Interviewer: The target is the ribonuclease VapC from Devosia: MSGFLIDTNVVSETRKRNASPAAMDYLSRLESEHTYISVLTLGELRRGVVAKQATDKIMAAEFQSWLDDIEREYVGRTLTITAEIAHRWGEITSDRTRPVVDSLIAATAIVHGLTVVTRNVRDYQTLGIPVINPWN

The starting nanobody, numbered sequentially along its chain, is: EVQLVESGGGLVQAGESLRLSCAASGSTSGIKSMGWYRQPPGKQREGVAAIFRNGYELYAESVKGRFAISKANAKNTVYLQMNSLRPEDTAVYYCKVLKFLRFYWGQGTQVTVSS

Structure prediction before any mutation:
């Protein structure tokens, strides 16, 4: 057990001008060695960088620099999609079509016994896993 | 925590110049970049210029040749020299600092360019 899987929307909050004080405070109180991200979060963040390159090269360059820091901070705490996680994903999505990335993150949390920290509590409550919304 | 205070905004006529400054204070070690973003009326915030720790400068195409970013040798103040201002440069200008995992933003300073 224990630790926290930090969802993409929570990680992204750290770069916002109007970042939620509650969310930032919650993150600051977590012990860093007990926080994890999914490799899929790196992909989602990189997708955001690429999408921005055509419209705002300043923002894209700074997002990429920030993403590089996230990767370095989470070396050893970035969880990959293993065969065990893929099997669990198949089990929890067998009843109907679900968003693939969210359900893989949920399966990752189940296999590792982690609590998901996210703004989108509804995406995870239907999958029966512990979830915290740091916005309150 | 990093605190940012912008100054130098105001009302000017097209073709004139302004110089914005932004002083960073607090826990300022480890700053990777400092820069300026702007939010024109009714539009989304957009990047204007950034200067990285290694001295690399990056500019939006709309301001290249007119704006120049620089920082003081003290390393905690960034400047934006805005020359040949146009009405479309009217915006709230925000100072920004990227430090380890987090962006820090100033409160913003209004720049208004009348025709």
């Amino acid at each position: 057990m224990s630790g926290f899987l930090i969802d993409t929307n929570v990680v992204s909050e750290t770069r916002k001008r109007n970042a939620s004080p509650a969310a930032m405070d919650y993150l600051s109180r977590l012990e860093s060695e007990h926080t994890y991200i999914s490799v899929l979060t790196l992909g989602e963040l990189r997708r955001g960088v690429v999408a921005k390159q055509a419209t705002d090269k300043i923002m894209a360059a700074e997002f990429q620099s920030w993403l590089d820091d996230i990767e370095r901070e989470y070396v050893g705490r970035t969880l990959t999609i293993t065969a065990e996680i893929a099997h669990r994903w198949g089990e929890i999505t067998s009843d109907r079509t679900r968003p693939v990335v969210d359900s893989l993150i949920a399966a990752t949390a189940i296999v590792h016994g982690l609590t998901v920290v996210t703004r989108n509590v509804r995406d995870y409550q239907t999958l029966g896993i512990p979830v915290i919304n740091p916005w309150n | 925590e990093v605190q940012l205070v912008e100054s130098g905004g105001g009302l000017v006529q097209a073709g004139e110049s302004l110089r914005l400054s932004c002083a960073a204070s607090g826990s300022t070690s480890g700053i990777k970049s400092m820069g300026w973003y702007r939010q024109p009326p009714g539009k989304q915030r957009e990047g204007v210029a950034a200067i990285f720790r290694n001295g690399y400068e990056l500019y939006a195409e709309s301001v290249k040749g007119r704006f120049a970013i620089s920082k003081a040798n003290a390393k905690n103040t960034v400047y934006l020299q805005m020359n040949s201002l146009r009405p479309e440069d009217t915006a709230v200008y925000y100072c920004k600092v990227l430090k380890f995992l987090r962006f820090y933003w100033g409160q913003g300073t209004q720049v208004t360019v009348s025709s």

Every structure and outcome here is computed, with nothing measured. What does L101I do?

Designer: Predicted affinity is lower. Leu101, in the binder's CDR3, rests against the target's Asp69, Ile70 and Glu73, while its backbone hydrogen-bonds to Thr14 and Trp66. Isoleucine gives no reliable pose. It branches closer to the backbone, which may crowd those bonds.

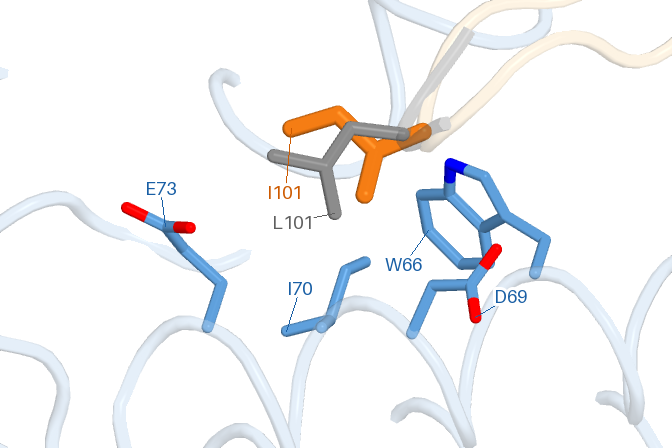
L101I near the target's Trp66, Asp69, Ile70 and Glu73, with the old side chain gray, the new one orange and target residues blue. In every panel, a dashed line is a polar contact in that particular model; some don't hold up in repeat predictions, and the text doesn't count them.

Interviewer: What about L98F, in the same loop?

Designer: It is computed to be strongly unfavorable. Leucine lies against Ser65 and Trp66 on a target helix, and with phenylalanine the binder cannot be placed confidently. The ring is probably too bulky.

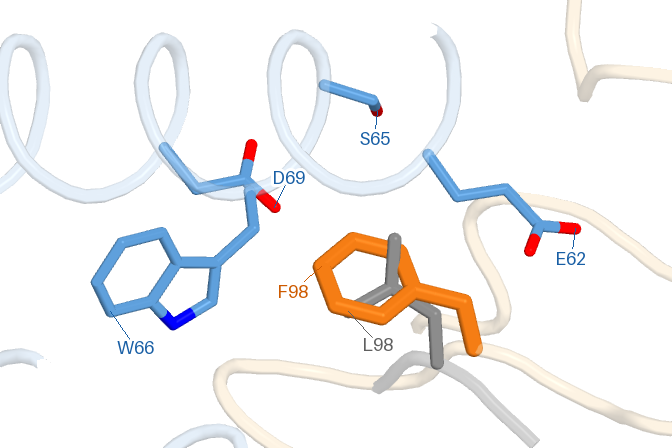
L98F beside the target's Glu62, Ser65, Trp66 and Asp69.

Interviewer: And R102K?

Designer: The calculation disfavors it. Arg102 of CDR3 touches the target's Met24, and the lysine variant has no dependable pose. The charge is unchanged, so arginine's broad, flat end may be what suits methionine.

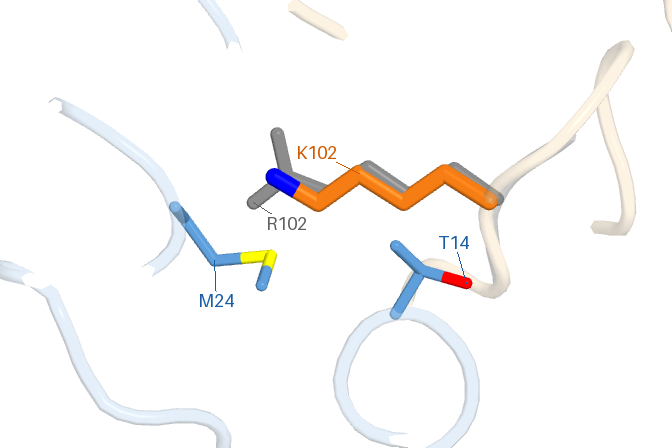
R102K with the target's Thr14 and Met24.

Interviewer: How does F103V fare?

Designer: Predicted affinity is much lower. This CDR3 phenylalanine sits among the target's Arg15, Glu62 and Trp66 and makes a backbone-to-backbone hydrogen bond with Thr14. Valine leaves the pose uncertain, plausibly because it cannot fill that space.

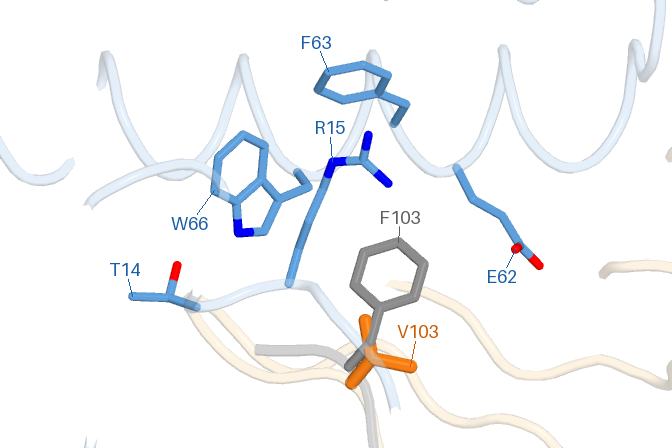
F103V among the target's Thr14, Arg15, Glu62, Phe63 and Trp66.

Interviewer: What happens with L58M/F103P?

Designer: The modelled interface deteriorates sharply, and no convincing pose remains. Leu58, in CDR2, had touched the target's Ile58. Proline removes both the ring at 103 and a backbone hydrogen-bond donor, making it a likely cause, but the two substitutions are not separated.

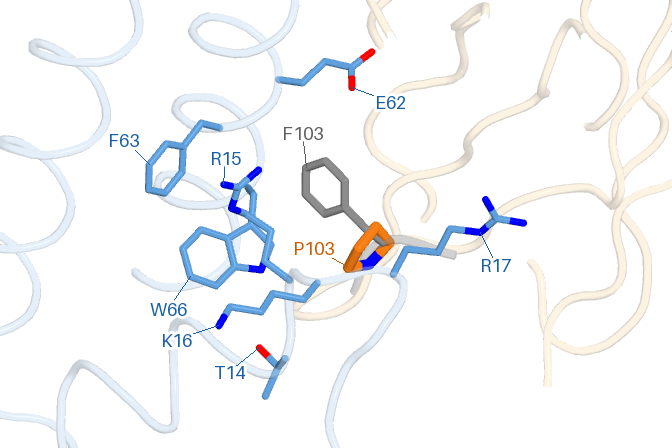
F103P with target residues including Thr14, Arg15, Glu62 and Trp66.

Interviewer: And the pair F52W/R102F?

Designer: Predicted affinity is higher, and this becomes the reference. In CDR2, Phe52 touched only the target's Glu62. Tryptophan also reaches Ala61 and hydrogen-bonds to Ser65, which phenylalanine's side chain cannot do. Phe102 keeps the contact with Met24 and adds Thr14. Either or both could explain the gain.

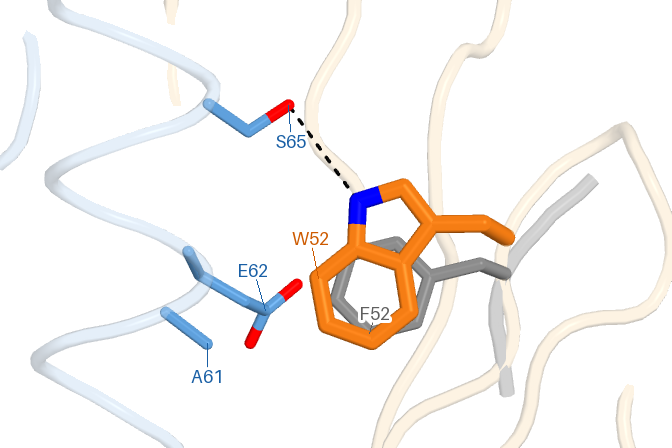
F52W beside the target's Ala61, Glu62 and Ser65.

Interviewer: What does L101V do to that design?

Designer: It is computed to be unfavorable. Valine keeps leucine's backbone bonds to the target's Thr14 and Trp66 and its contacts with Asp69 and Ile70, though the binder's Lys96 stops nestling against Glu62. The local contacts explain little, but valine shares isoleucine's early branching, which may fit poorly here.

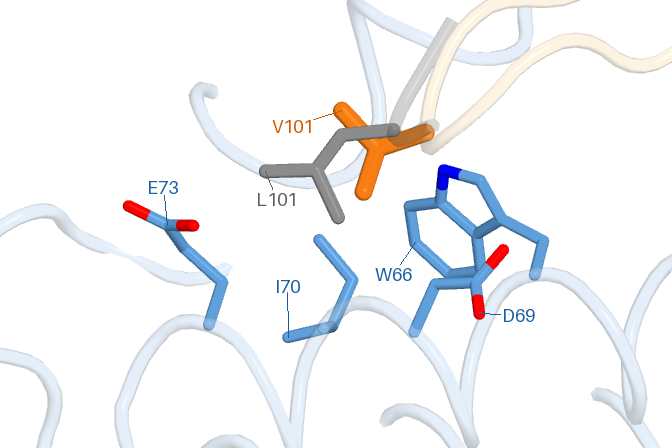
L101V near the target's Trp66, Asp69, Ile70 and Glu73.

Interviewer: How about K32R/L58F?

Designer: The calculation strongly disfavors it. Lys32, in CDR1, hydrogen-bonds to the target's Ser65 and forms a salt bridge with Asp69, close to the positively charged Arg72. The binder's Leu58 leans on Lys57 and Ile58. The variant has no trustworthy pose, and either larger side chain might be crowding its site.

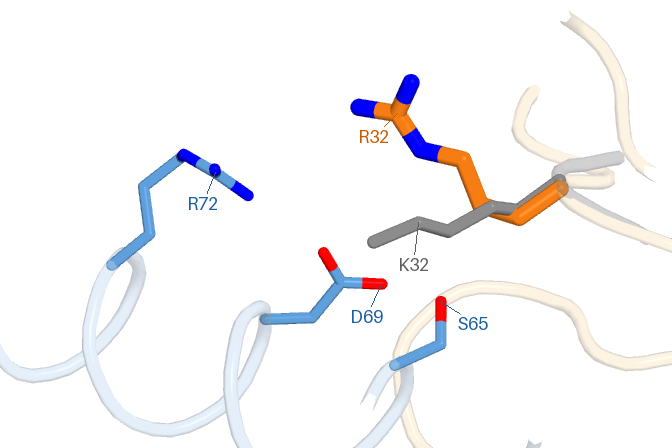
K32R laid onto the earlier pose, with the target's Ser65, Asp69 and Arg72.

Interviewer: What comes of L98I/F102V?

Designer: The modelled interface deteriorates. Ile98 touches the target's Glu62 instead of Ser65 and Trp66, while Val102 loses Met24 and only grazes Thr14. The binder's Trp105 gains a hydrogen bond to the backbone of Arg15, but Trp52 loses its bond to Ser65. Both substituted positions give up contacts, so neither can be singled out.

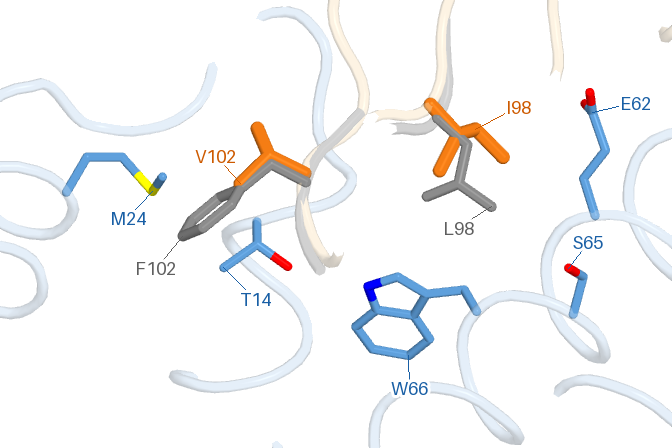
L98I/F102V with the target's Thr14, Met24, Glu62, Ser65 and Trp66.

Interviewer: And A50R/L98Y?

Designer: Predicted affinity is far lower, with no settled pose. Ala50, in CDR2, lies against the target's Glu62, where arginine offers a complementary charge but may lack room. Tyrosine puts a ring in place of leucine against Ser65 and Trp66, as L98F did. Either could be responsible.

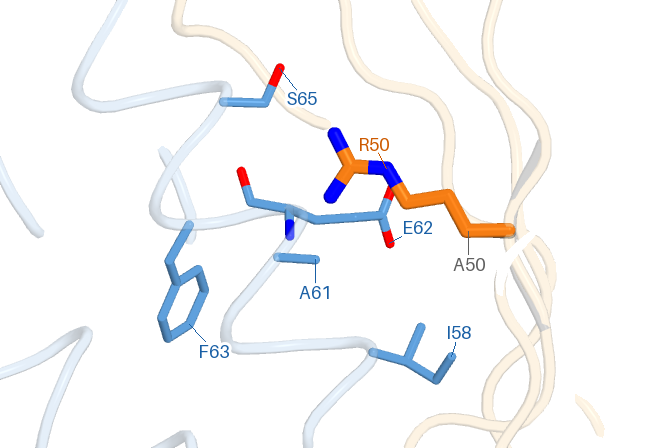
A50R laid onto the earlier pose, with target residues including Ile58, Glu62 and Ser65.

Interviewer: What is the effect of F103N?

Designer: It is computed to be highly unfavorable. In the reference, the ring meets the target's Arg15, Glu62, Phe63 and Trp66. Small, polar asparagine yields no credible pose, suggesting that this partly aromatic site needs a large nonpolar partner.

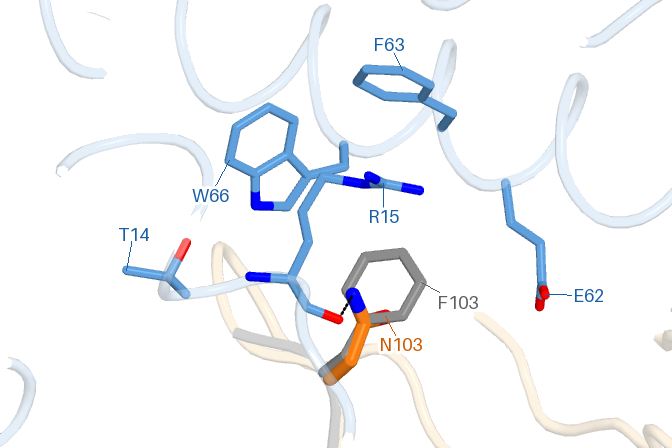
F103N among the target's Thr14, Arg15, Glu62, Phe63 and Trp66.

Interviewer: How does L101K compare?

Designer: The calculation favors it, so it joins the reference. Lysine retains the backbone bonds to the target's Thr14 and Trp66, adds one to Asp69, and forms a salt bridge with Glu73. The binder's Phe100 also gains contact with Asp69. An unbranched chain apparently lies along Ile70 as leucine did while delivering a positive charge to an acidic patch.

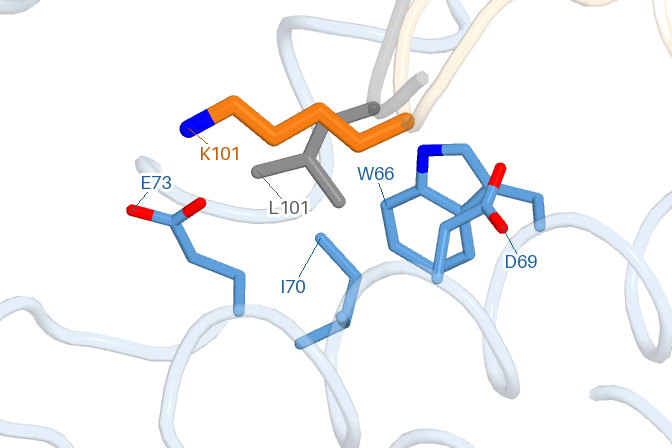
L101K near the target's Trp66, Asp69, Ile70 and Glu73.

Interviewer: What about F103R?

Designer: The modelled interface deteriorates greatly. Arginine hydrogen-bonds to the backbone of the target's Arg15, but sits close to that residue's like charge. The contacts with Glu62, Phe63 and Trp66 vanish, as does the backbone bond to Thr14. Small gains elsewhere evidently cannot make up for vacating the ring's site.

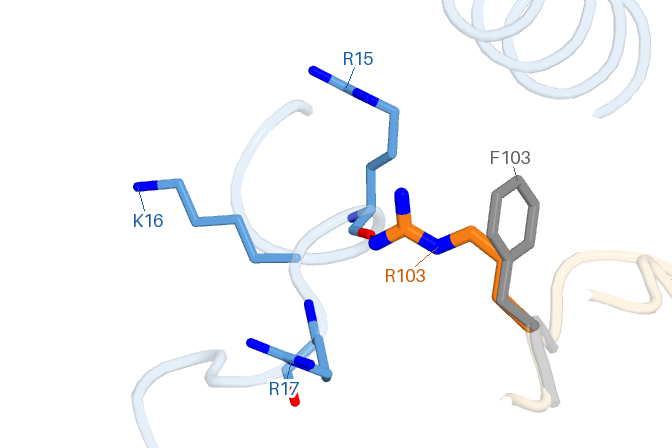
F103R, with the old binder laid onto the new pose, beside the target's Arg15, Lys16 and Arg17.

Interviewer: And S29H?

Designer: Predicted affinity is essentially unchanged, and the reference keeps serine. Neither side chain at this CDR1 position makes a lasting contact with the target.

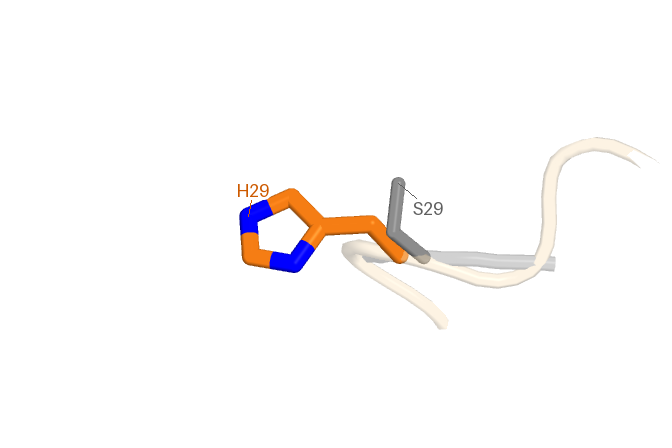
S29H, with no target residue close enough to be drawn.

Interviewer: What does S33F do?

Designer: The modelled interface improves, making this the reference. Ser33, in CDR1, hydrogen-bonded to the target's Glu62, and phenylalanine lies against that residue instead. In the framework, Tyr37 gains contact with the target's Ile58 and Arg45 with Met59. The binder's Ala50 and Trp52 lose touch with Glu62, and Tyr94 with Arg17. The ring may cover enough surface to outweigh the lost bond, though so much shifts that the cause is uncertain.

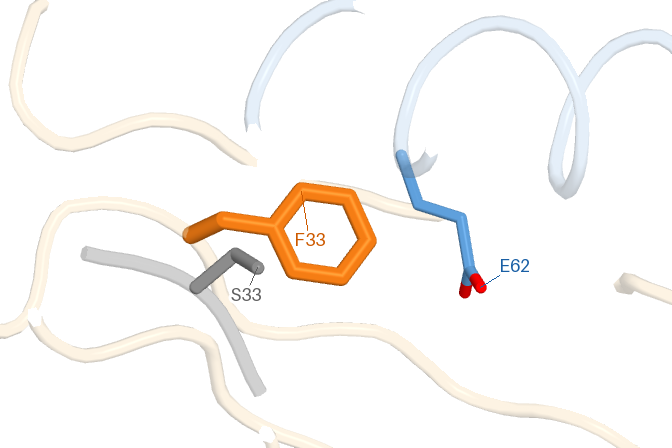
S33F beside the target's Glu62.

Interviewer: And L58I?

Designer: The substitution is computed to be about neutral, so leucine stays. Isoleucine keeps the contact with the target's Ile58 and drops the one with Lys57, which seems to matter little.

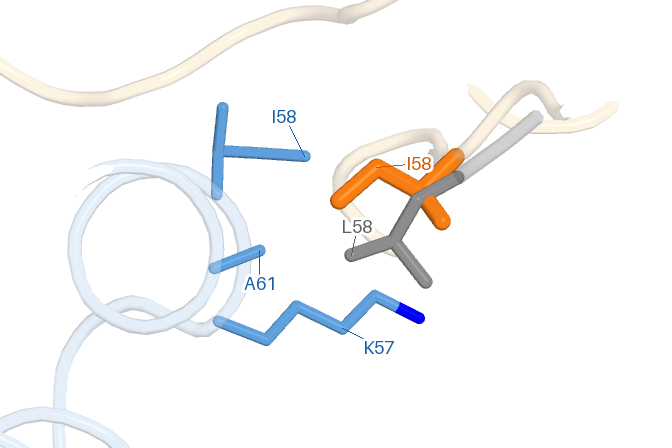
L58I with the target's Lys57, Ile58 and Ala61.

Interviewer: Which design is best overall?

Designer: The one carrying S33F/F52W/L101K/R102F. It has a confidently modelled interface and much higher predicted affinity than the start: EVQLVESGGGLVQAGESLRLSCAASGSTSGIKFMGWYRQPPGKQREGVAAIWRNGYELYAESVKGRFAISKANAKNTVYLQMNSLRPEDTAVYYCKVLKFKFFYWGQGTQVTVSS

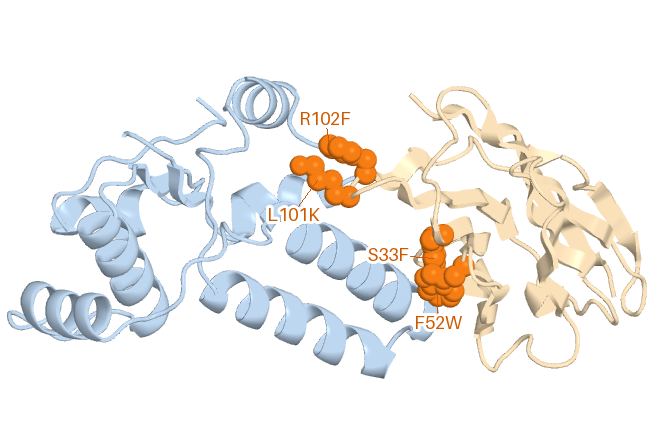
The final complex, with the target pale blue, the binder pale orange and side chains that differ from the start as orange spheres.

Interviewer: What does this target want from a binder?

Designer: The predictions favor a CDR3 fitted closely around the target's Trp66. That means phenylalanine at binder position 103, leucine at 98, and lysine at 101 reaching Glu73. They also favor a ring at 33 against Glu62, and Trp52 and Phe102 as a pair, meeting Ser65 and Met24 respectively.

Salt bridges from the binder's Lys32 to Asp69, Lys96 to Glu62 and Glu61 to Lys57 surround this core, and its Tyr37 hydrogen-bonds to Glu62, though no step tests these in isolation. Position 29 accepts histidine and position 58 isoleucine, without computed gain.

The calculations argue against rings at 98, side chains that branch next to the backbone at 101, lysine at 102, and small, polar or charged replacements for Phe103.